The target is the flagellar secretion chaperone FliS from Alphaproteobacteria, possibly one domain of it: MSNGEKLDSLFLVDNKEATVGAINNIKKIIKLTLDQIEQLKSEKVHNSKSIELCQNTIKNLYMLINTIDKERNTTISKDLDYLYKHCLFAVVRVRDHKDFDFLDGCIQILSDITEGWDRVGSAVKKAPAFG
The starting binder is a nanobody of 123 residues: QVQLQESGGGLVQAGGSLRLSCAASGRTDIIYTMGWFRQAPGKEREFVTAIRWSGGSTNYADSVKGRFTISRDNAKNTAYLQMNSLKPEDTAVYYCAGSRLPFVTFEYLYPYWGQGTQVTVSS

Structure prediction before any mutation:
């Protein structure tokens, strides 16, 4: 499976188990980020606690961006960099401008990325055994 | 639920043309990007082209620029792939795909897929 081998090279590791582990860790960070954004959306307030929540959300988005090996210049790295930075923009709008209008887009983006990582993980697991 | 159906594949001689269609049905209002991928025998599936449903922005793989044109008909929820100056290396199963994400080229960010249509270019 040539895609499985390319997907193994998305992280600075060299085996399937480590790749699946990295995917699982990324999904955990996305889940936490989604929970934070859902809270921002549902409470729709701007105070010291919600600003702290924005800052924590921004930290998680930077973690996700930092998992991307841009030197490999893969299609997934370009797509994800663009999408995660859009989510950063949306949370900064809440923190700095009391603008909640972009949060629904973030939730959709992060949910769809999670499903994308699920499909990648399945492809890595199905890669043929070495003969 | 989104359903995608390709049509227009077939056998054509090198230098010829084909036009593929991809009809979308179901929850088509959630599709922001319609793309075409292809898989040649023994090779990985690769990105060919995509069109953003709003605004009509397009993206093309380098191997098809100048020869292929993607377009859309919003009233019919259909994307078209006009393939000109076909070469034997264009021989592949062509898949239509749809995504709720804008500006994506990575196949695993497309959740919706057609069943594929064969294009064979003879020398």
């Amino acid at each position: 499976m040539s895609n499985g081998e390319k997907l193994d090279s998305l992280f600075l590791v060299d085996n399937k188990e480590a790749t699946v582990g990295a995917i699982n860790n990324i999904k955990k960070i996305i889940k936490l980020t989604l929970d934070q954004i859902e809270q921002l959306k549902s409470e729709k307030v701007h105070n010291s606690k919600s600003i702290e929540l924005c800052q924590n959300t921004i930290k998680n988005l930077y973690m996700l961006i930092n998992t991307i090996d841009k030197e490999r210049n893969t299609t997934i790295s370009k797509d994800l960099d663009y999408l995660y930075k859009h989510c950063l923009f949306a949370v900064v709008r809440v923190r700095d401008h009391k603008d909640f209008d972009f949060l629904d887009g973030c939730i959709q983006i992060l949910s769809d990325i999670t499903e994308g990582w699920d499909r990648v993980g399945s492809a890595v697991k199905k890669a043929p055994a070495f003969g | 639920q989104v359903q995608l159906q390709e049509s227009g594949g077939g056998l054509v001689q090198a230098g010829g043309s084909l036009r593929l269609s991809c009809a979308a049905s179901g929850r088509t209002d959630i599709i922001y990007t319609m793309g075409w991928f292809r898989q040649a025998p023994g090779k990985e599936r690769e990105f060919v082209t995509a069109i953003r449903w709003s605004g009509g922005s397009t993206n093309y793989a380098d191997s098809v620029k100048g020869r292929f044109t993607i377009s859309r008909d919003n009233a019919k929820n259909t994307a078209y792939l006009q393939m000109n100056s076909l070469k034997p290396e264009d021989t592949a199963v062509y898949y239509c795909a749809g995504s709720r994400l804008p500006f994506v080229t990575f196949e695993y960010l497309y959740p919706y897929w057609g069943q594929g249509t064969q294009v064979t270019v003879s020398s």

FliS is best known for holding flagellin subunits before their export. Residues are numbered sequentially along each chain as shown, so the binder numbers follow no antibody scheme. All structures and outcomes described here come from a structure prediction model; no assay has measured any of them.

The site on the target consists of two helical stretches and a loop. The first stretch runs from T75 to H86, the second from Q108 to A123, and the loop is the N-terminal segment S2 to L7. Nonpolar side chains (I76, L80, L83, I109, I113, V120) lie among charged ones (K78, D79, D112, E115, R119), so the surface offers both greasy patches and fixed charges. The starting nanobody meets it almost entirely through CDR3. In that loop R100 forms a salt bridge with target D112, L101 sits against L83, I109 and D112, F103 lies on Y82, and V104 and L109 both contact D79. F106 rests on I76 and V120, while Y108 covers L7, R119, V120 and A123. The backbones of T105 and F106 each hydrogen-bond to D79, and that of Y108 to R119. Outside CDR3, only framework residue E44 makes a steady contact, with K6. This starting design is the first incumbent.

The first round combines R100K+T105K, both in CDR3. In the incumbent, R100 pairs its charge with target D112 and its backbone hydrogen-bonds to Q108, while the backbone of T105 hydrogen-bonds to D79. The comment to attach to R100K+T105K is that it seems to hurt predicted binding badly, and the incumbent stays. The model no longer places either residue with confidence. Lysine keeps the positive charge at 100, so charge alone does not account for the loss, and the pair does not show which mutation is responsible.

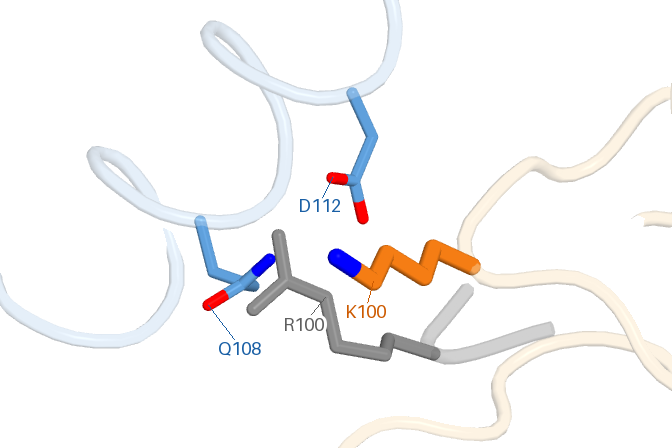
R100K in close-up, with the old side chain in gray, the new one in orange and target residues Q108 and D112 in blue. Throughout, dashed lines are the polar contacts of just the one model drawn; only those that persist from model to model count as bonds in the text.

The next round takes L101F+F106V. L101 fills the space beside target residues L83, I109 and D112; F106 lies on I76 and V120, and its backbone hydrogen-bonds to D79. It seems that L101F+F106V, when placed in the incumbent, is strongly unfavorable to predicted binding. The incumbent is kept, since no reliable placement of the loop emerges. One side chain grows and the other shrinks, so a poorer fit to the nonpolar patches is a plausible cause, though the fault cannot be assigned to either mutation.

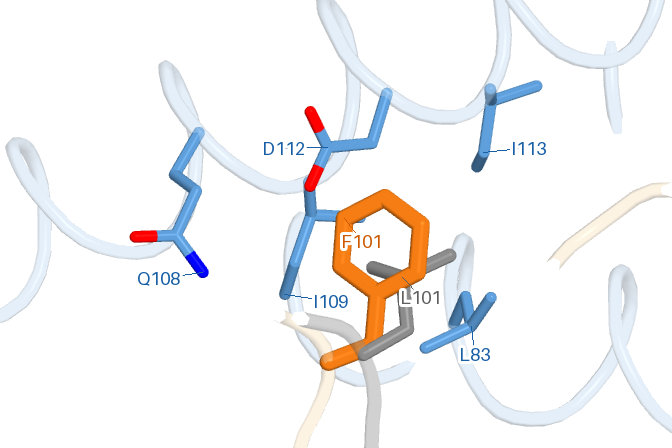
L101F laid onto the earlier design's pose, with target residues L83, Q108, I109, D112 and I113.

E107Y+Y110F follows, toward the end of CDR3. E107 has no steady contact with the target, and Y110 only grazes R119. The predicted effect of E107Y+Y110F on binding is neutral, and the incumbent is retained. Y107 still finds no steady partner and F110 still only grazes R119, while P102, elsewhere in the loop, gains a contact with L83. Since F110 differs from Y110 only by a hydroxyl group, that hydroxyl probably contributes little here.

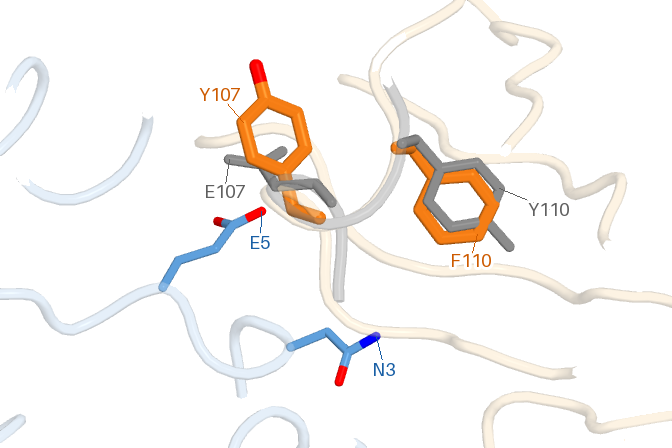
E107Y+Y110F in close-up, with target residues N3 and E5.

The following round pairs L101F with L109M. L101 again starts from its contacts with target L83, I109 and D112, and L109 from its contact with D79. If L101F+L109M is tested, it should come out far behind the incumbent, according to the prediction, and it is not carried forward. Neither new side chain settles into a dependable position. L101F has now appeared in two strongly unfavorable pairs with different partners, which casts suspicion on the bulkier ring at 101 without isolating it.

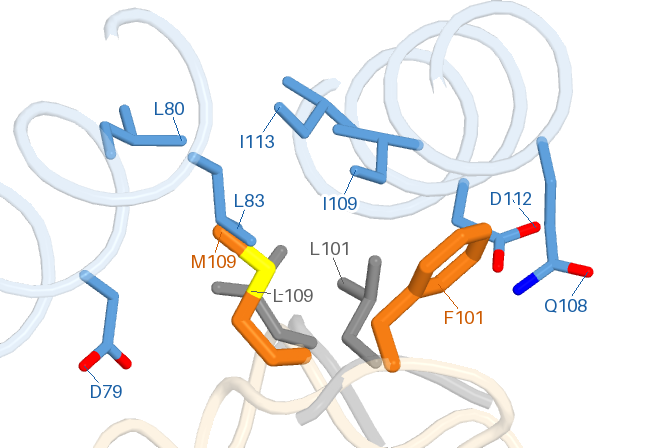
L101F+L109M laid onto the earlier design's pose, with target residues D79, L80, L83, Q108, I109, D112 and I113 among those drawn.

F106Y+Y110F returns to the aromatic residues of CDR3. F106 covers target I76 and V120 and has its backbone bond to D79; Y110 lightly touches R119. In the event of F106Y+Y110F, affinity for the target will probably decrease, and the predicted drop is large, so the incumbent remains. The binding pose becomes uncertain. Y110F is tolerated beside E107Y, which makes F106Y the likelier culprit; its added hydroxyl may sit poorly against the nonpolar I76 and V120.

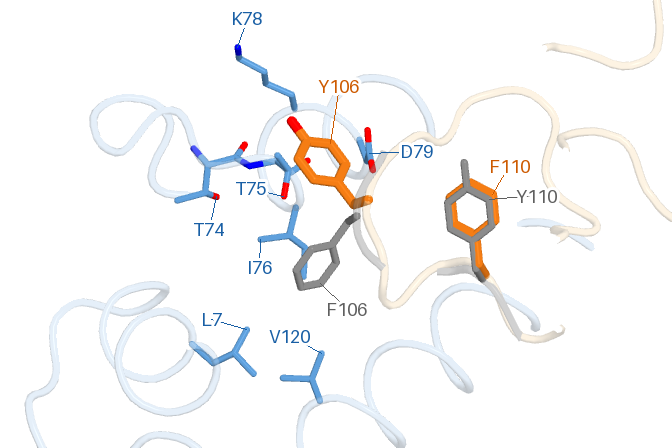
F106Y+Y110F laid onto the earlier design's pose, with target residues I76, K78, D79 and V120 among those drawn.

The next round has a single mutation, T105V, in the middle of CDR3, where the incumbent's T105 hydrogen-bonds to target D79 through its backbone. With T105V, the predicted hold of the binder on the target loosens greatly, and the incumbent is unchanged. No trustworthy pose is recovered. Valine is close to threonine in size but lacks the hydroxyl, so the likely trouble is a purely nonpolar side chain beside the charged D79.

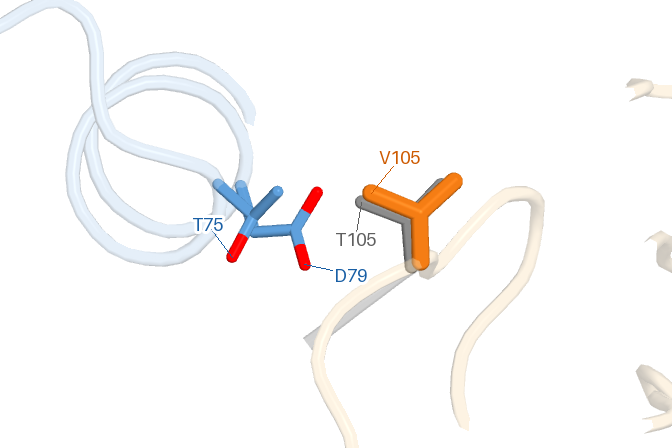
T105V laid onto the earlier design's pose, with target residues T75 and D79.

E107N+Y108E changes two neighbors in CDR3. E107 makes no steady contact, whereas Y108 spreads over target L7, R119, V120 and A123 and its backbone hydrogen-bonds to R119. The comment attached to E107N+Y108E is that it seems to hurt predicted binding severely; the incumbent stands. The model cannot fix the loop in place. Glutamate might be drawn to the positive R119, but it gives up the aromatic ring that covers L7, V120 and A123, and that loss is the probable reason, if Y108E is indeed the cause.

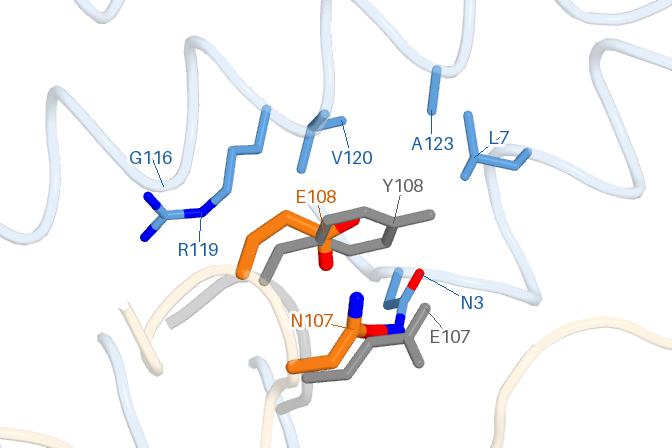
E107N+Y108E in close-up, with target residues N3, L7, G116, R119, V120 and A123.

F106W+P111D then joins a change in the middle of CDR3 to one near its end. F106 has its contacts with target I76 and V120 and its backbone bond to D79; P111 barely reaches R119. It seems that F106W+P111D, when placed in the incumbent, is highly unfavorable to predicted binding, and it is set aside. Neither residue keeps a well-defined position. Tryptophan is aromatic like phenylalanine but larger, so it may be too big for this spot, although P111D could share the blame.

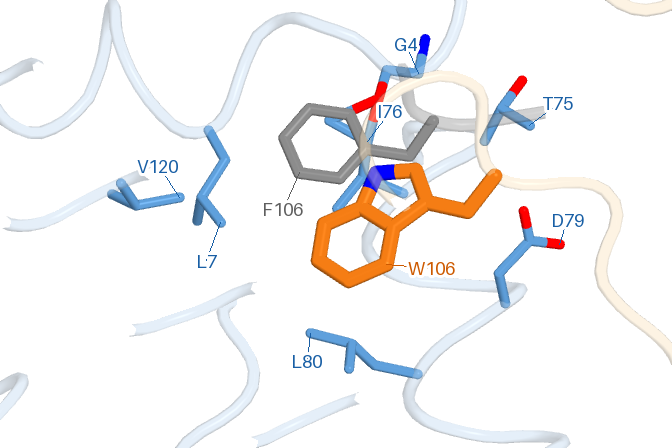
F106W in close-up, with target residues I76, D79, L80 and V120 among those drawn.

Y110D stands alone in its round. Y110 lies near the end of CDR3 and makes only a slight contact with target R119. The predicted effect of Y110D on binding is detrimental, and heavily so, which leaves the incumbent as it is. The interface is no longer confidently modeled. An acidic group near R119 might have been expected to help, and the small contact being replaced does not explain so large a loss. Phenylalanine was acceptable here in a pair, so the position may need an aromatic ring.

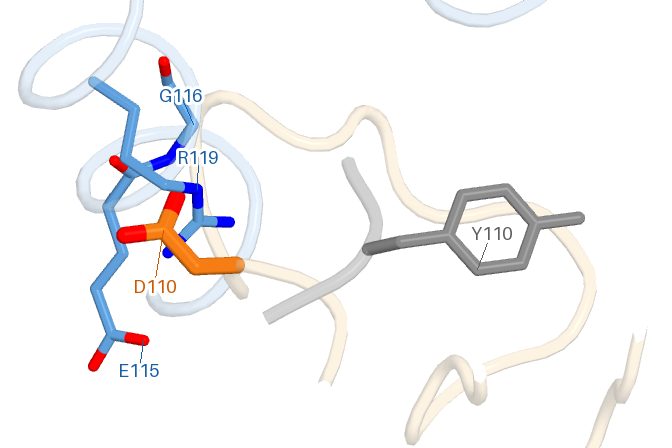
Y110D laid onto the earlier design's pose, with target residues E115, G116 and R119.

F106M exchanges the same CDR3 phenylalanine for a flexible, nonaromatic side chain. The residue it replaces contacts target I76 and V120, with its backbone bonded to D79. If F106M is tested, it should come out far behind the incumbent, the model predicts, and the incumbent continues. The placement of the loop is lost. With no second mutation to share the effect, this round ties the loss to position 106: methionine is nonpolar too, so greasiness alone seems not to be enough.

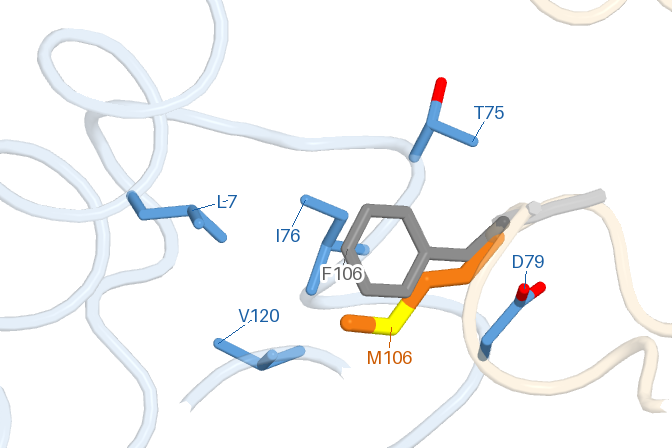
F106M in close-up, with target residues L7, T75, I76, D79 and V120.

R100H+F103M alters two contact residues near the start of CDR3. R100 forms the salt bridge with target D112 and a backbone hydrogen bond to Q108; F103 lies on Y82. In the event of R100H+F103M, affinity for the target will probably decrease, again by a large predicted amount, and the incumbent is not replaced. Both residues lose their defined places. Histidine is a weaker base than arginine and may pair less well with D112, but the loss of the F103 ring is an equally possible cause.

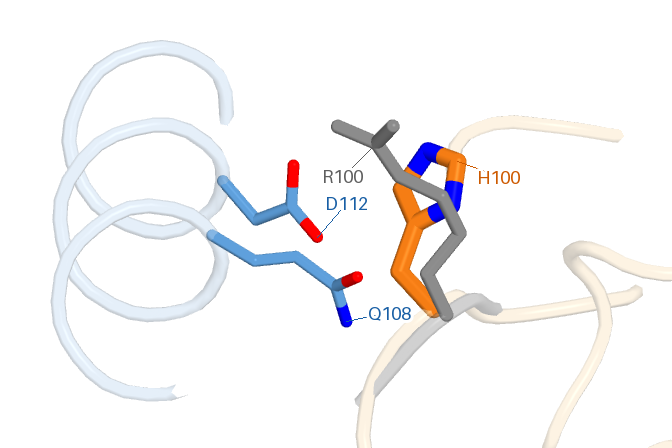
R100H laid onto the earlier design's pose, with target residues Q108 and D112.

F106L+Y108S changes two aromatic residues of CDR3 at once. F106 serves target I76 and V120 and Y108 serves L7, R119, V120 and A123, each with a backbone hydrogen bond, to D79 and R119 respectively. With F106L+Y108S, the predicted hold of the binder on the target loosens markedly, so the incumbent is kept. The modeled pose is unreliable. Two aromatic rings disappear together, which probably leaves the nonpolar surface around V120 poorly covered, but their shares cannot be separated here.

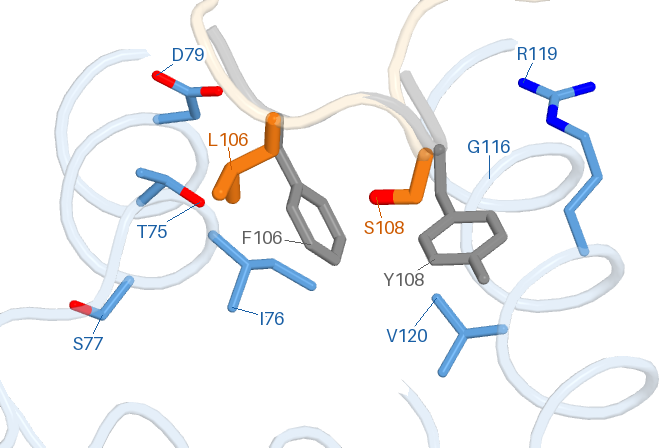
F106L+Y108S laid onto the earlier design's pose, with target residues I76, D79, R119 and V120 among those drawn.

F106L is then placed in the incumbent by itself, with Y108 intact. The starting contacts of F106 are the same: target I76 and V120, plus the backbone bond to D79. The comment attached to F106L is that it seems to hurt predicted binding very much, and the incumbent holds its place. Once more, confidence in the pose collapses. Leucine is nonpolar but smaller and has no ring, so the loss agrees with F106M. It also means that F106L could account for the previous round without any help from Y108S.

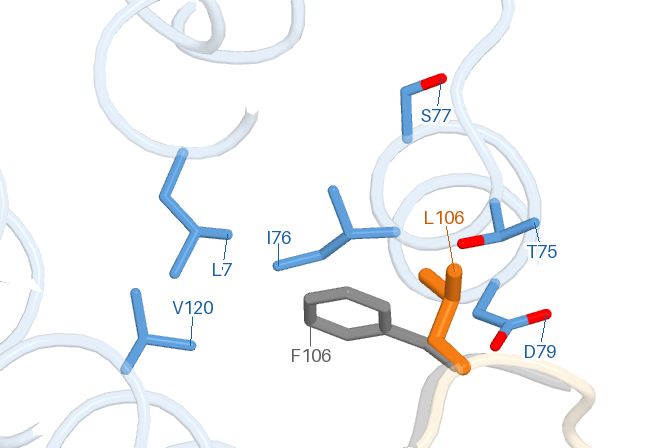
F106L laid onto the earlier design's pose, with target residues I76, D79 and V120 among those drawn.

Y32K moves to CDR1, where Y32 has no steady contact with the target. It seems that Y32K, when placed in the incumbent, is favorable to predicted binding, and the design carrying K32 becomes the new incumbent. K32 makes no steady contact either, and F103 in CDR3 loses its contact with target Y82. The listed contacts therefore do not explain the gain.

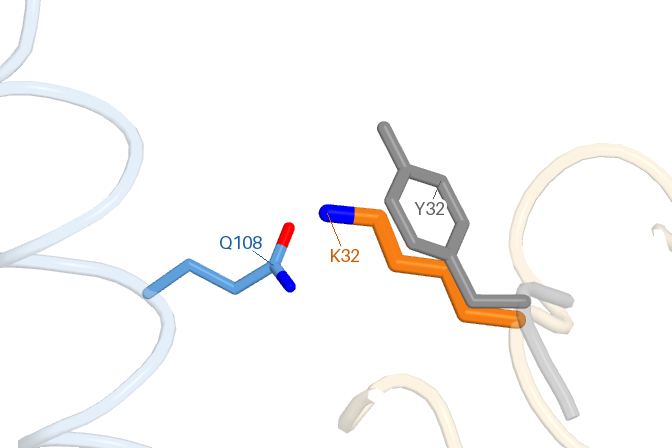
Y32K in close-up, with target residue Q108.

With K32 in place, the next round tests L101V. L101 rests against target L83, I109 and D112. The predicted effect of L101V on binding is strongly detrimental, and the incumbent with K32 remains. This time the loop is still placed: V101 touches the same three target residues, R100 adds a salt bridge with E115, and L109 adds a contact with I113. The contacts give no reason for the loss; valine's smaller side chain may simply fill the space less well.

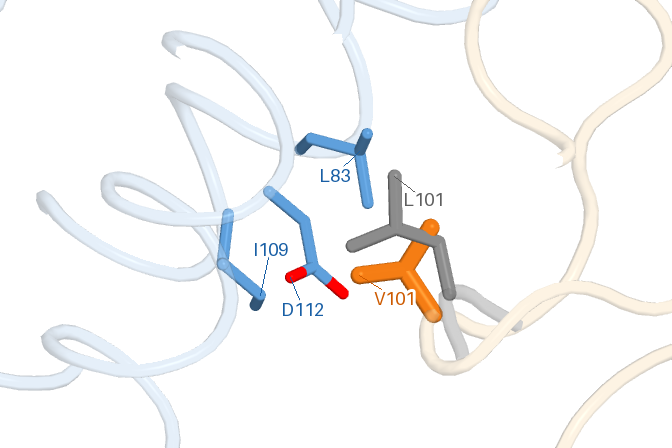
L101V in close-up, with target residues L83, I109 and D112.

V104A+L109F changes two CDR3 residues that both contact target D79 in the incumbent. If V104A+L109F is tested, it should come out ahead of the incumbent, the model predicts, and the pair is carried forward alongside K32. A104 barely reaches D79, but F109 now contacts D79, L80, I113 and G116. P102 gains I109, F103 gains D79 and regains Y82, and Y108 gives up L7. The larger aromatic side chain at 109 probably covers more of the nonpolar surface, though V104A has not been tested apart from it.

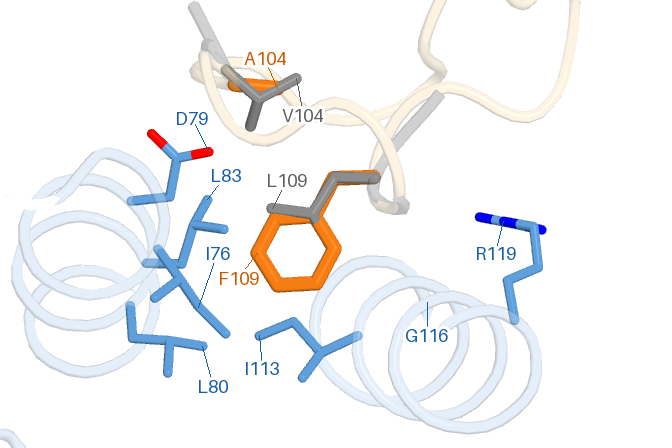
V104A+L109F in close-up, with target residues D79, L80, I113 and G116 among those drawn.

L101D returns to the leucine that sits against target L83, I109 and D112, now in the incumbent with K32, A104 and F109. In the event of L101D, affinity for the target will probably decrease, with a large predicted fall, and the incumbent stays. The pose is not reliably defined. Aspartate puts a negative charge among nonpolar neighbors and close to the acidic D112, which is likely to be repulsive.

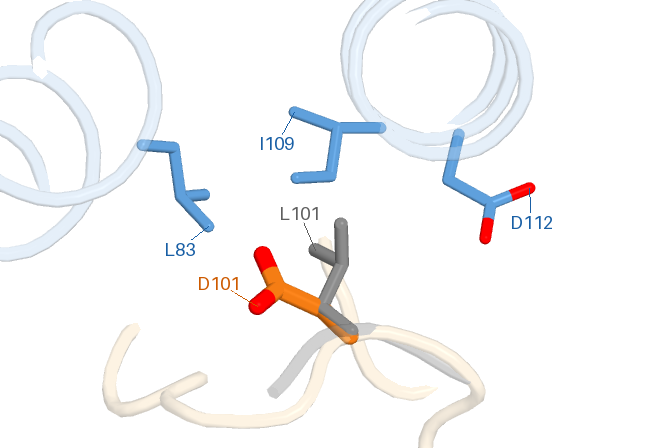
L101D laid onto the earlier design's pose, with target residues L83, I109 and D112.

P102F+T105H alters CDR3 at two contact positions. In this incumbent P102 lies on target L83 and I109. T105 touches T75 and hydrogen-bonds to its backbone, and it bonds to D79 through both backbone and side chain. With P102F+T105H, the predicted hold of the binder on the target tightens, and the pair enters the incumbent. F102 reaches Y82, L83, H86 and I109. H105 contacts T75, K78 and D79 and keeps both kinds of hydrogen bond to D79, while F103 gains K78. A broad aromatic ring at 102 and a polar ring at 105 plausibly suit these neighbors, but the round does not divide the credit.

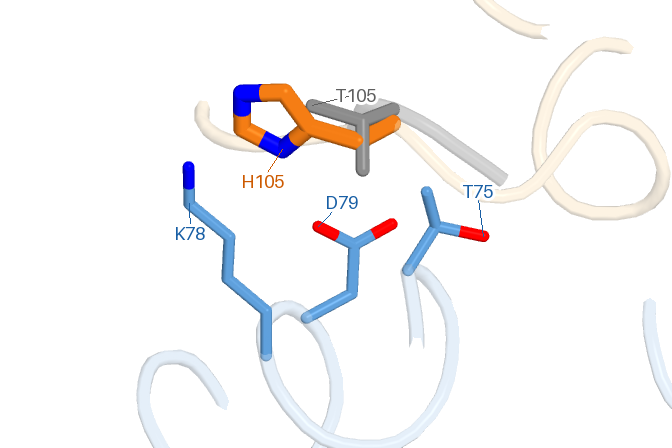
T105H in close-up, with target residues T75, K78 and D79.

The overall best design is therefore the one carrying Y32K, P102F, V104A, T105H and L109F, and it is predicted to bind far better than the start: QVQLQESGGGLVQAGGSLRLSCAASGRTDIIKTMGWFRQAPGKEREFVTAIRWSGGSTNYADSVKGRFTISRDNAKNTAYLQMNSLKPEDTAVYYCAGSRLFFAHFEYFYPYWGQGTQVTVSS

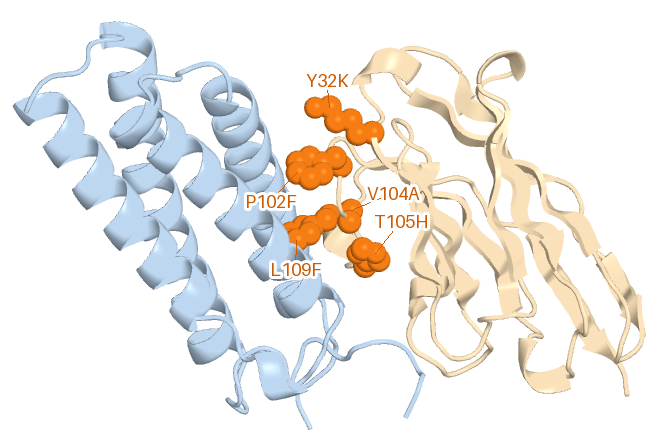
The whole final complex, with the target in pale blue, the binder in pale orange and the side chains that differ from the start as orange spheres.

In this design the modeled interface is confident. R100 forms salt bridges with both D112 and E115 of the target, and framework residues K43 and E44 reach the N-terminal loop, where K43 hydrogen-bonds to N3.

What this target seems to want, as far as the predictions go, is a CDR3 rich in aromatic side chains and anchored by a few polar contacts. Position 106 is the most demanding: the predictions favor phenylalanine, against I76 and V120. Leucine and methionine fail there alone, and valine, tyrosine and tryptophan fail in company. Position 101 favors leucine, since valine and aspartate each fail alone and phenylalanine fails in two pairs. At 109 and 102, phenylalanine appears in the favorable pairs and spreads over the nonpolar stretch from L80 to I113, although neither change has been tested by itself.

Position 105 favors a side chain that can hydrogen-bond to D79. Threonine and histidine serve, valine does not, and lysine appears only in a failed pair. Arginine at 100 is best kept opposite D112 and E115, and tyrosine at 108 over L7, R119, V120 and A123, but their replacements were tried only in pairs, so this advice is cautious. Position 110 appears to tolerate phenylalanine but not aspartate, even beside the positive R119. Lysine at 32 is favored for reasons the contacts do not reveal. Above all, the predictions advise against placing acidic groups in the nonpolar parts of this loop and against trimming the side chains that fill them.